Scientist: The target is a metal-binding protein from Pseudomonadota, or possibly one domain of it.

Target sequence: MSTEILVCVLCRPADLPREHPRPGRALLEAVENMALRDGLSFPIRAVECMSGCNRHCTVSLQAHEKFTYMFGDLAADETSAEQILVCAQLHQNSADGLISRDLRPERLRQGILARIPSISLKPIG

Starting minibinder sequence: GGHHIELEVLKREKTKEYTLYDIIDNFGREYVLIVPINKDDEAAGRVYLKGSKYALNEVIMPKKYADDMKVTINRVEMVLNFMKAVQ

This is the structural model for those sequences.
Amino acid sequence: MSTEILVCVLCRPADLPREHPRPGRALLEAVENMALRDGLSFPIRAVECMSGCNRHCTVSLQAHEKFTYMFGDLAADETSAEQILVCAQLHQNSADGLISRDLRPERLRQGILARIPSISLKPIG
Amino acid sequence: GGHHIELEVLKREKTKEYTLYDIIDNFGREYVLIVPINKDDEAAGRVYLKGSKYALNEVIMPKKYADDMKVTINRVEMVLNFMKAVQ
């Protein structure tokens, strides 16, 4: 089950000049470029997320029948892109998608926003 | 946008063990959020549609923000909008 990396691309900080790329789009490109450079074949998808942005990037990791993770407070830089890819590898190698806090890279420990159970993991009432 | 989820807190109650929020969105859906107090690790707030016994998701907060209503509601809103956008 290949882990998919989802990047929110619509956020635009209020004081960002309109000619500048949106931070989420820049992070998406950084993750794509680094994955290509390192021979990693994760599916990577832009998500059209609308919000009043806090100038921070949001990313998610998901796979069939696994917990979905959301992370925020990331930056459009190589450090964040590297740590996302490390975490995507951890998620892919996890049977249920759970990743212990201590195994997550620093920004993904501090930036965690949510865990979302898959439909197949929800208890039937 | 007209499809963006916006949340309003209807009630906040703090007990010895958790903070409880009654929340409504701009589409009229009601939620319950239960945030444990004094967790040692990541504080995990469970979000339920009102009347459901199963959580929609867990919003995670650093321990230092676990009692901050603004941070908490913003995270719930962000997560719900992300889940909607991924559909």

Colleague: The structures and binding effects here are all computed estimates, which only experiments could confirm.

Scientist: Would you expect N57L, in the binder's fifth strand, to help it engage the target?

Colleague: Yes, it should help, and it becomes the best design so far. Asn57 rests against the target's Ile116, whereas Leu57 only grazes Arg115, Ile116 and Pro117. The new contacts come from the binder's helix: Met78 meets the target's Gly52 and Arg55, and Phe82 forms a backbone hydrogen bond with Ser51, although Val79 and Val86 lose some packing. Leucine suits a strand and a nonpolar neighborhood, so it may help the binder settle, but its own contacts don't explain the gain.

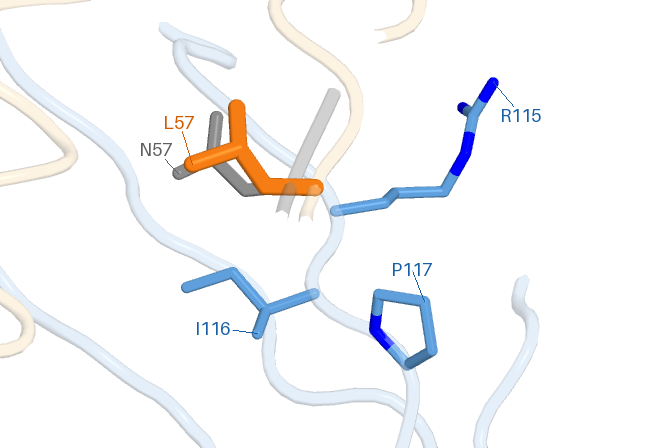
N57L is shown beside the target's Arg115, Ile116 and Pro117, with the old side chain gray, the new one orange and target residues blue. Dashes in these pictures mark polar contacts in a single prediction; the description keeps to bonds found in a majority of the models.

Scientist: Will the target be bound less tightly after V59T, in the same strand?

Colleague: Yes, much less tightly in the prediction, so Val59 stays. Either side chain only brushes the target's Leu113 and Ala114. Elsewhere, the binder's Glu42 loses its packing on Arg101 and its salt bridge to Arg104, while Met78 and Val86 gain contacts. Threonine has nearly valine's shape but swaps a methyl for a hydroxyl. That polar group may sit badly between the binder's Glu58 and Ile60, which pair with the target's backbone.

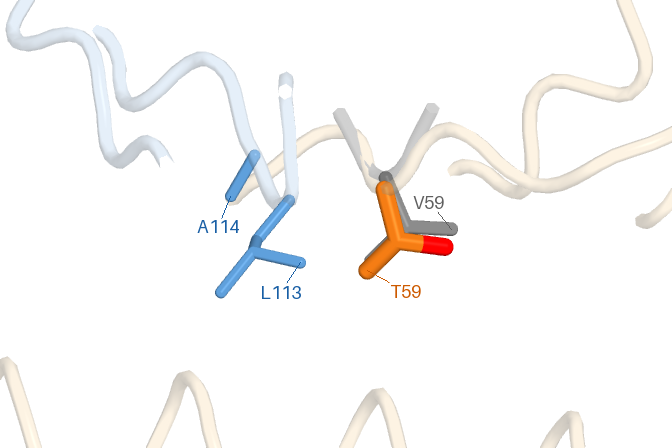
V59T is shown with the target's Leu113 and Ala114.

Scientist: Describe the change in predicted affinity resulting from A44R, in the fourth strand.

Colleague: Predicted affinity holds about steady, and Ala44 is retained. The alanine hardly reaches the target's Arg115, while arginine brings a second positive charge close to it. The binder's Val86 gains contact with Leu6, and Glu42 stops packing on Arg101. Like charges repel, but a flexible side chain may limit the cost by keeping its charge in water.

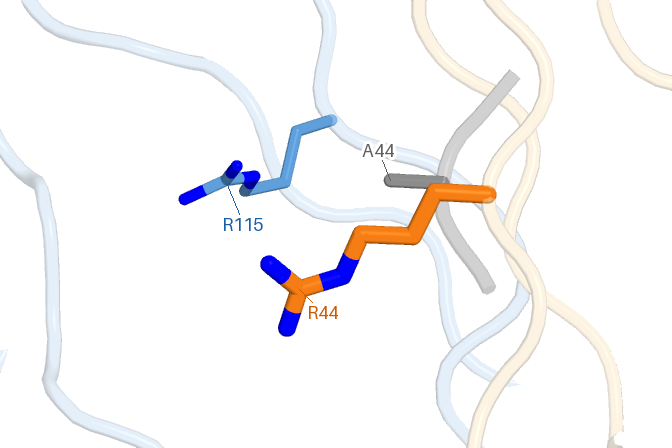
A44R is shown with the target's Arg115.

Scientist: Back in the fifth strand, does L57Y disrupt the binder's association with the target?

Colleague: Yes, association is predicted to suffer badly, and we keep leucine. Tyr57 actually makes firmer contact, lying against the target's Ala114 and Ile116. The binder's Arg75 also gains a hydrogen bond to the Ile112 backbone, and Val79 reaches Met70. However, Met78 loses Met70, and Phe82 loses both Cys8 and its bond to Ser51. I infer that the bulky ring disturbs how the helix sits. Of the residues tried here, the medium-sized nonpolar one does best.

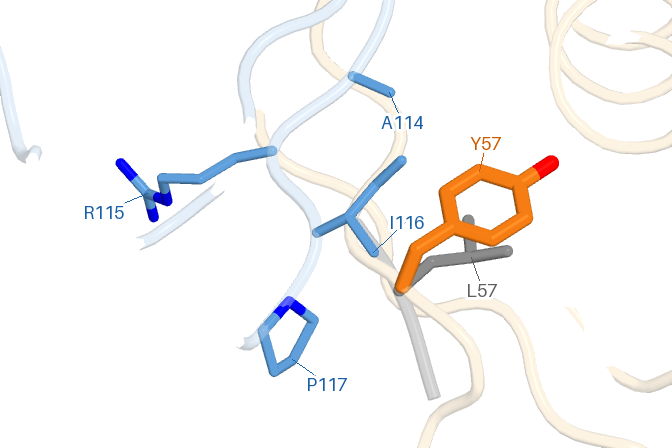
L57Y is shown with the target's Ala114, Arg115, Ile116 and Pro117.

Scientist: Would you expect R29V, in the third strand, to help this binder engage the target?

Colleague: No, modelled engagement seems unaffected, so it isn't carried forward. Neither residue has a lasting contact with the target. The binder's Ala55, Val79 and Asn81 pick up contacts with Ile124, Met70 and Ser51 respectively, without a clear benefit.

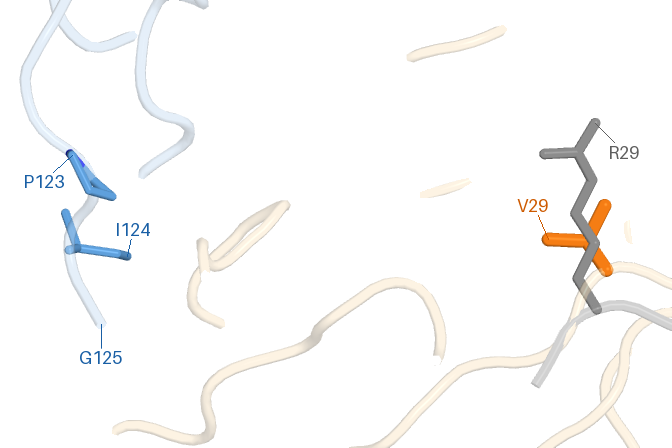
R29V is shown with the target's Pro123, Ile124 and Gly125.

Scientist: Will the target be bound less tightly after F82E, in the helix?

Colleague: Yes, it is expected to be bound far less tightly, and Phe82 stays. The ring lies against the target's Cys8, Ser60 and Met70, and the residue makes that backbone bond with Ser51. Glutamate keeps Met70 and finds a hydrogen bond to Thr58, but the binder shifts. Its Met78 comes away from Gly52 and Met70, and Val79 from Ile116. A hydrogen bond probably can't repay losing the ring and placing a charge on a largely nonpolar surface.

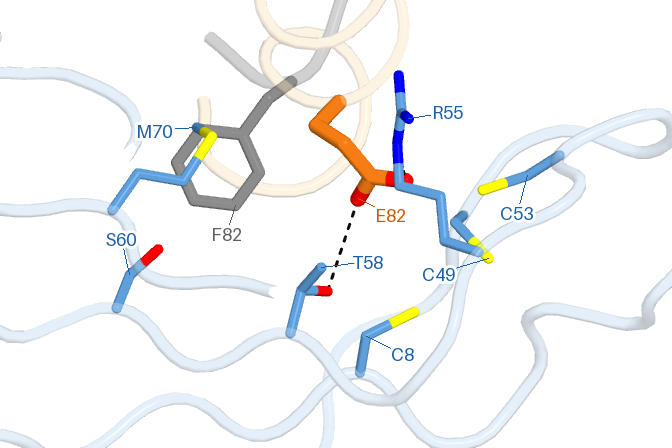
F82E is shown with the target's Cys8, Cys49, Cys53, Arg55, Thr58, Ser60 and Met70.

Scientist: Describe the change in predicted affinity resulting from R46K, in the fourth strand.

Colleague: Predicted affinity rises, and Lys46 joins Leu57 in the best design so far. The positive charge is preserved, and neither side chain stays in touch with the target. Elsewhere, the binder's Leu56 gains a backbone hydrogen bond with the target's Ser120, and Met83 settles against that same serine. These could account for the gain, though the contacts don't show how lysine brings them about.

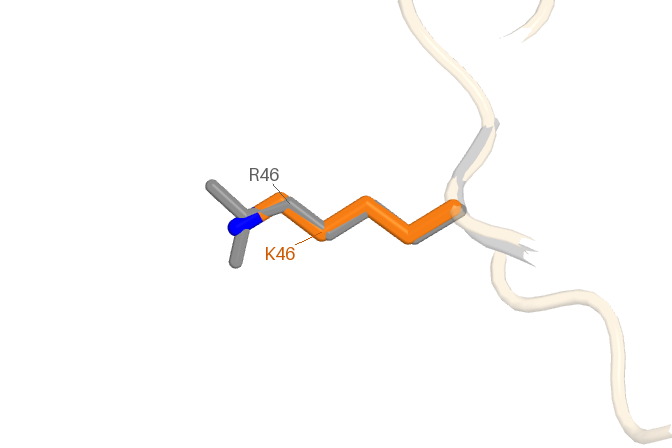
R46K is shown, with no target residue near enough to draw.

Scientist: Does D22R, in the second strand, disrupt association with the target?

Colleague: No, computed association is essentially unaffected, and Asp22 remains. The charge is reversed, but neither residue holds a contact with the target and the interface is unchanged. The position is presumably too remote for its charge to matter much.

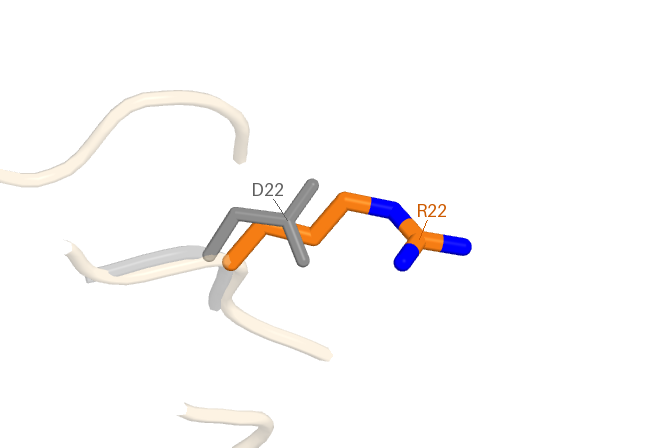
D22R is shown, with no target residue within drawing range.

Scientist: Would you expect A85I, near the end of the helix, to help engagement?

Colleague: No, it should hinder engagement, so it is set aside. Ala85 just skims the target's Cys49, while isoleucine presses against Cys49 and Met50. Meanwhile, the binder's Leu56 loses its bond to Ser120, and Met83 loses Ser120 and Leu121. The added bulk may gain contact on one side of the helix at the expense of the other.

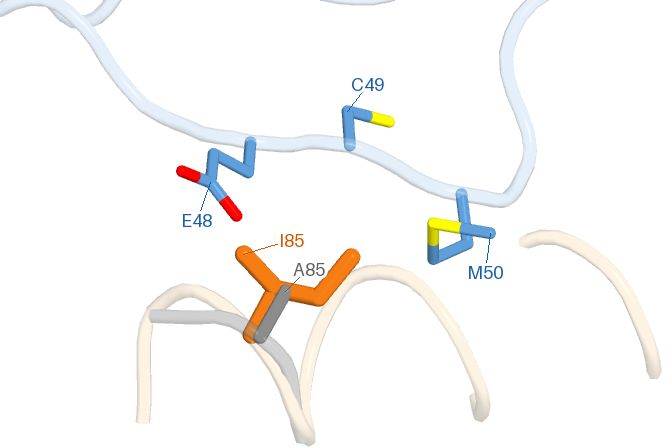
A85I is shown with the target's Glu48, Cys49 and Met50.

Scientist: Will the target be bound less tightly after A85V?

Colleague: Yes, less tightly according to the prediction, and alanine stays. Valine sits against the target's Cys49, and the binder's Arg75 and Met78 gain contacts with Ile112 and Leu113. But Leu56 and Met83 again let go of Ser120, and Met78 leaves Gly52. Valine and isoleucine are both larger than alanine and branch next to the backbone, which suits a helix less well. Either property could be responsible.

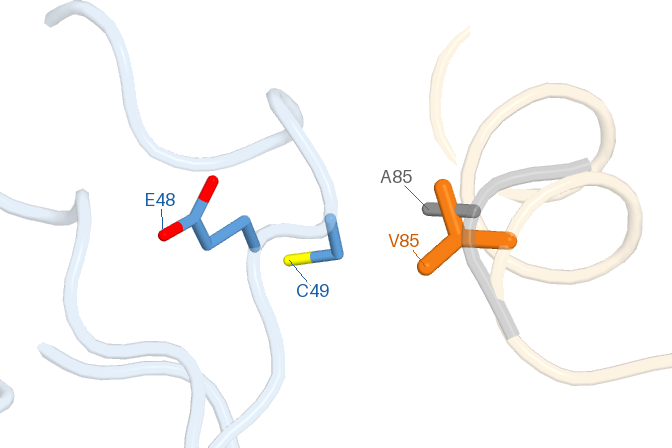
A85V is shown with the target's Glu48 and Cys49.

Scientist: Describe the change in predicted affinity resulting from L56E+V59E+F82L+M83Y.

Colleague: Predicted affinity falls steeply, and none of these is kept. The binder can no longer be placed reliably, so I can't describe new contacts. Beforehand, its Leu56 bonds to the target's Ser120 and Val59 skims Leu113 and Ala114. Phe82 covers Ser60, Met70 and Ile116, while Met83 meets Ile116, Ser120 and Leu121. Charging the strand while reshaping the helix face plausibly upsets both, but no single replacement can be blamed.

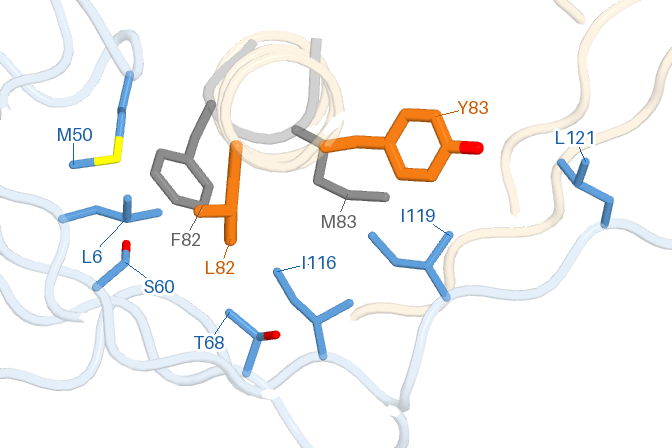
F82L+M83Y, part of this trial, is shown with the target's Leu6, Met50, Ser60, Thr68, Ile116, Ile119 and Leu121.

Scientist: Does E42Y+L56Y+V79M+F82E disrupt association with the target?

Colleague: Yes, association is expected to be severely disrupted, and the best design so far stands. Again, no dependable binding arrangement emerges. The replacements affect Glu42's salt bridges to the target's Arg101 and Arg104, Leu56's bond to Ser120, Val79's packing on Ala114 and Ile116, and the Phe82 ring. F82E is very damaging alone, so it might be enough, but this trial can't separate the effects.

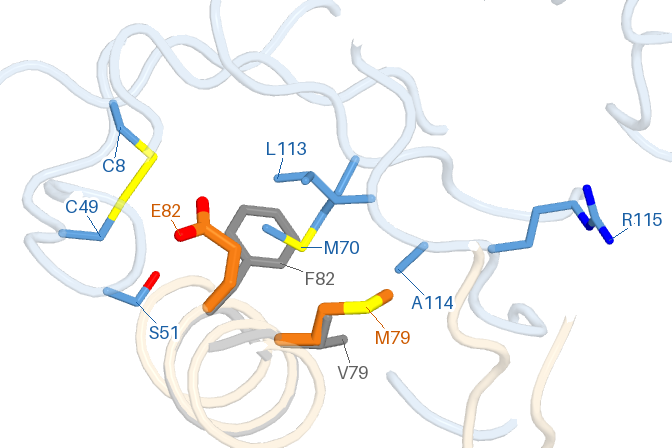
V79M+F82E, part of this variant, is overlaid on the earlier design's pose with the target's Cys8, Cys49, Ser51, Met70, Leu113, Ala114 and Arg115.

Scientist: Would you expect F82S to help this binder engage the target?

Colleague: No, it should hinder engagement greatly, and we keep phenylalanine. Serine still touches the target's Met70 but loses Ser60 and Ile116. The binder moves, with Leu56 and Met83 leaving Ser120 and Val79 leaving Ile116, although Met78 and Val86 find new contacts. Serine is uncharged, so unwanted charge can't be the whole story at this position. Losing the large nonpolar ring would explain both this result and the glutamate one.

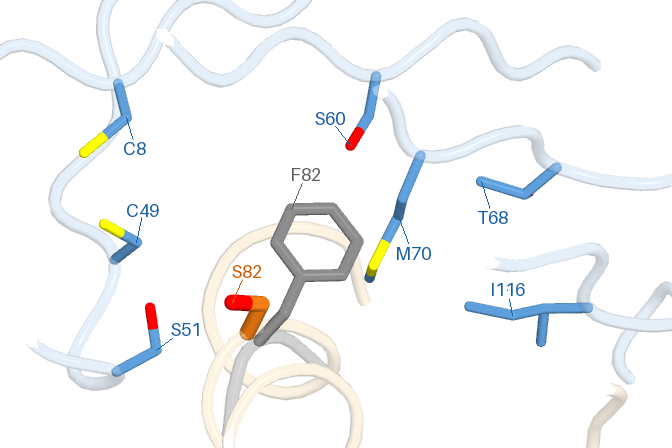
F82S is shown with the target's Cys8, Cys49, Ser51, Ser60, Thr68, Met70 and Ile116.

Scientist: Will the target be bound less tightly after E42Y alone, in the fourth strand?

Colleague: No, about equally tightly in the model, so Glu42 stays. Tyrosine gives up the salt bridges to the target's Arg101 and Arg104 but still lies against Arg101, and the binder's Met78 gains Ser51. Salt bridges exposed to water often contribute little, and a ring against arginine may make up the difference.

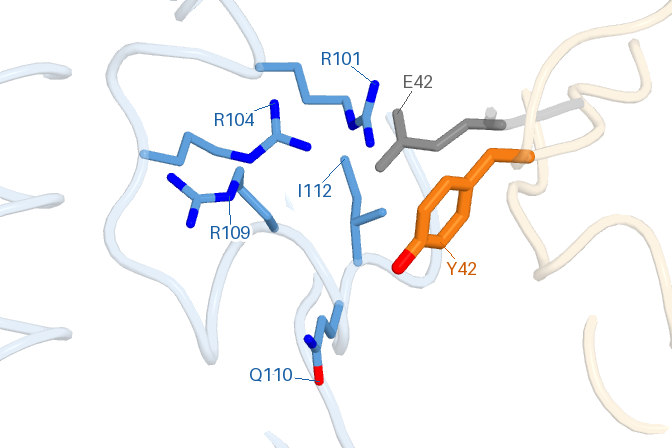
E42Y is shown with the target's Arg101, Arg104, Arg109, Gln110 and Ile112.

Scientist: Describe the change in predicted affinity resulting from P36S+V47A+A55P+T72V.

Colleague: Predicted affinity rises, and all four enter the best design so far. Binder positions 36 and 47, in strands, and 72, in the helix, have no persistent target contact before or after. Loop position 55 lightly touches the target's Pro117 and Ser120 either way. Elsewhere, the binder's His4 gains Met50, Asp40 gains Arg101 and Met78 trades Gly52 for Leu113, while Glu42 loses its packing on Arg101 and its bridge to Arg104. Removing a strand proline or stiffening a loop with one could adjust the fold, but no replacement can be credited individually.

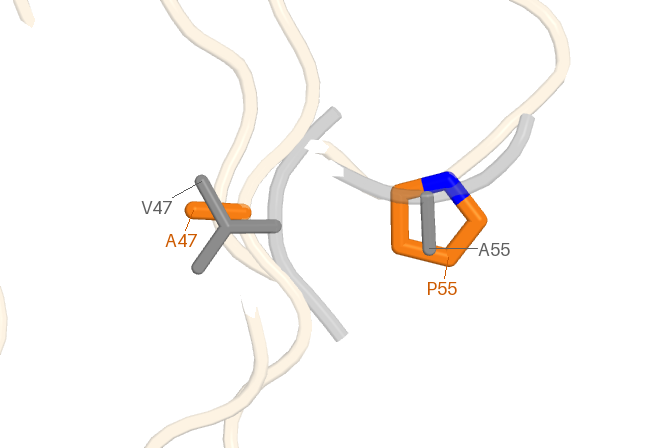
V47A+A55P, part of this trial, is shown with no target residue close enough to include.

Scientist: Does E42W disrupt the binder's association with the target?

Colleague: No, predicted association is about the same, and glutamate is retained. Tryptophan exchanges the salt bridge to the target's Arg101 for packing on Gln110 and Ile112, and the binder's Asp40 loses Arg101. As with tyrosine, ring contact seems to offset the lost charge pairing.

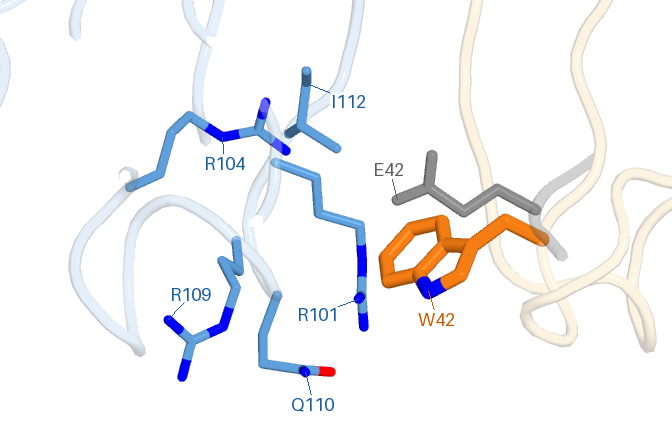
E42W is shown with the target's Arg101, Arg104, Arg109, Gln110 and Ile112.

Scientist: Which design is best overall?

Colleague: The one carrying P36S+R46K+V47A+A55P+N57L+T72V. Its predicted binding is far better than the starting design's, and its interface is modelled with confidence.

Final sequence: GGHHIELEVLKREKTKEYTLYDIIDNFGREYVLIVSINKDDEAAGKAYLKGSKYPLLEVIMPKKYADDMKVVINRVEMVLNFMKAVQ

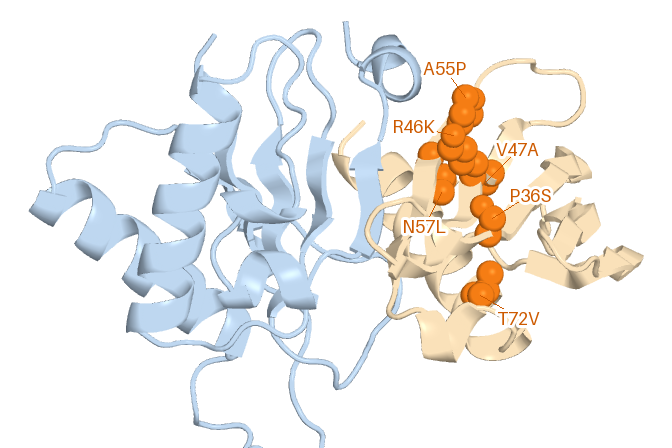
The final complex is shown with the target pale blue, the binder pale orange and side chains that differ from the start as orange spheres.

Scientist: What does this target want from a binder?

Colleague: The predictions favor a strand paired with the target's backbone, next to a nonpolar helix face. In the strand, the binder's Glu58 and Ile60 hydrogen-bond to the backbone at Arg115 and Leu113, and Leu56 bonds to Ser120. Glu58 also forms a salt bridge with Arg115 and Ile60 packs on Ile112, though neither position is varied in these trials. Leucine is preferred at 57 and valine at 59.

On the helix, the clearest preference is for a large nonpolar side chain at 82, where phenylalanine covers the target's Leu6, Ser60, Met70 and Ile116. Around it, Met78 meets Leu113, Val79 meets Met70, Ala114 and Ile116, and Met83 meets Ile116, Ser120 and Leu121. Position 85 does best as a small alanine, while 42 accepts glutamate or an aromatic ring.

The predictions argue against glutamate or serine at 82, threonine at 59, tyrosine at 57 and branched bulk at 85. Extra contact at one residue is no guarantee of progress, since the favored replacements touch the target little or not at all, and seem to work by letting the strand and helix sit well together.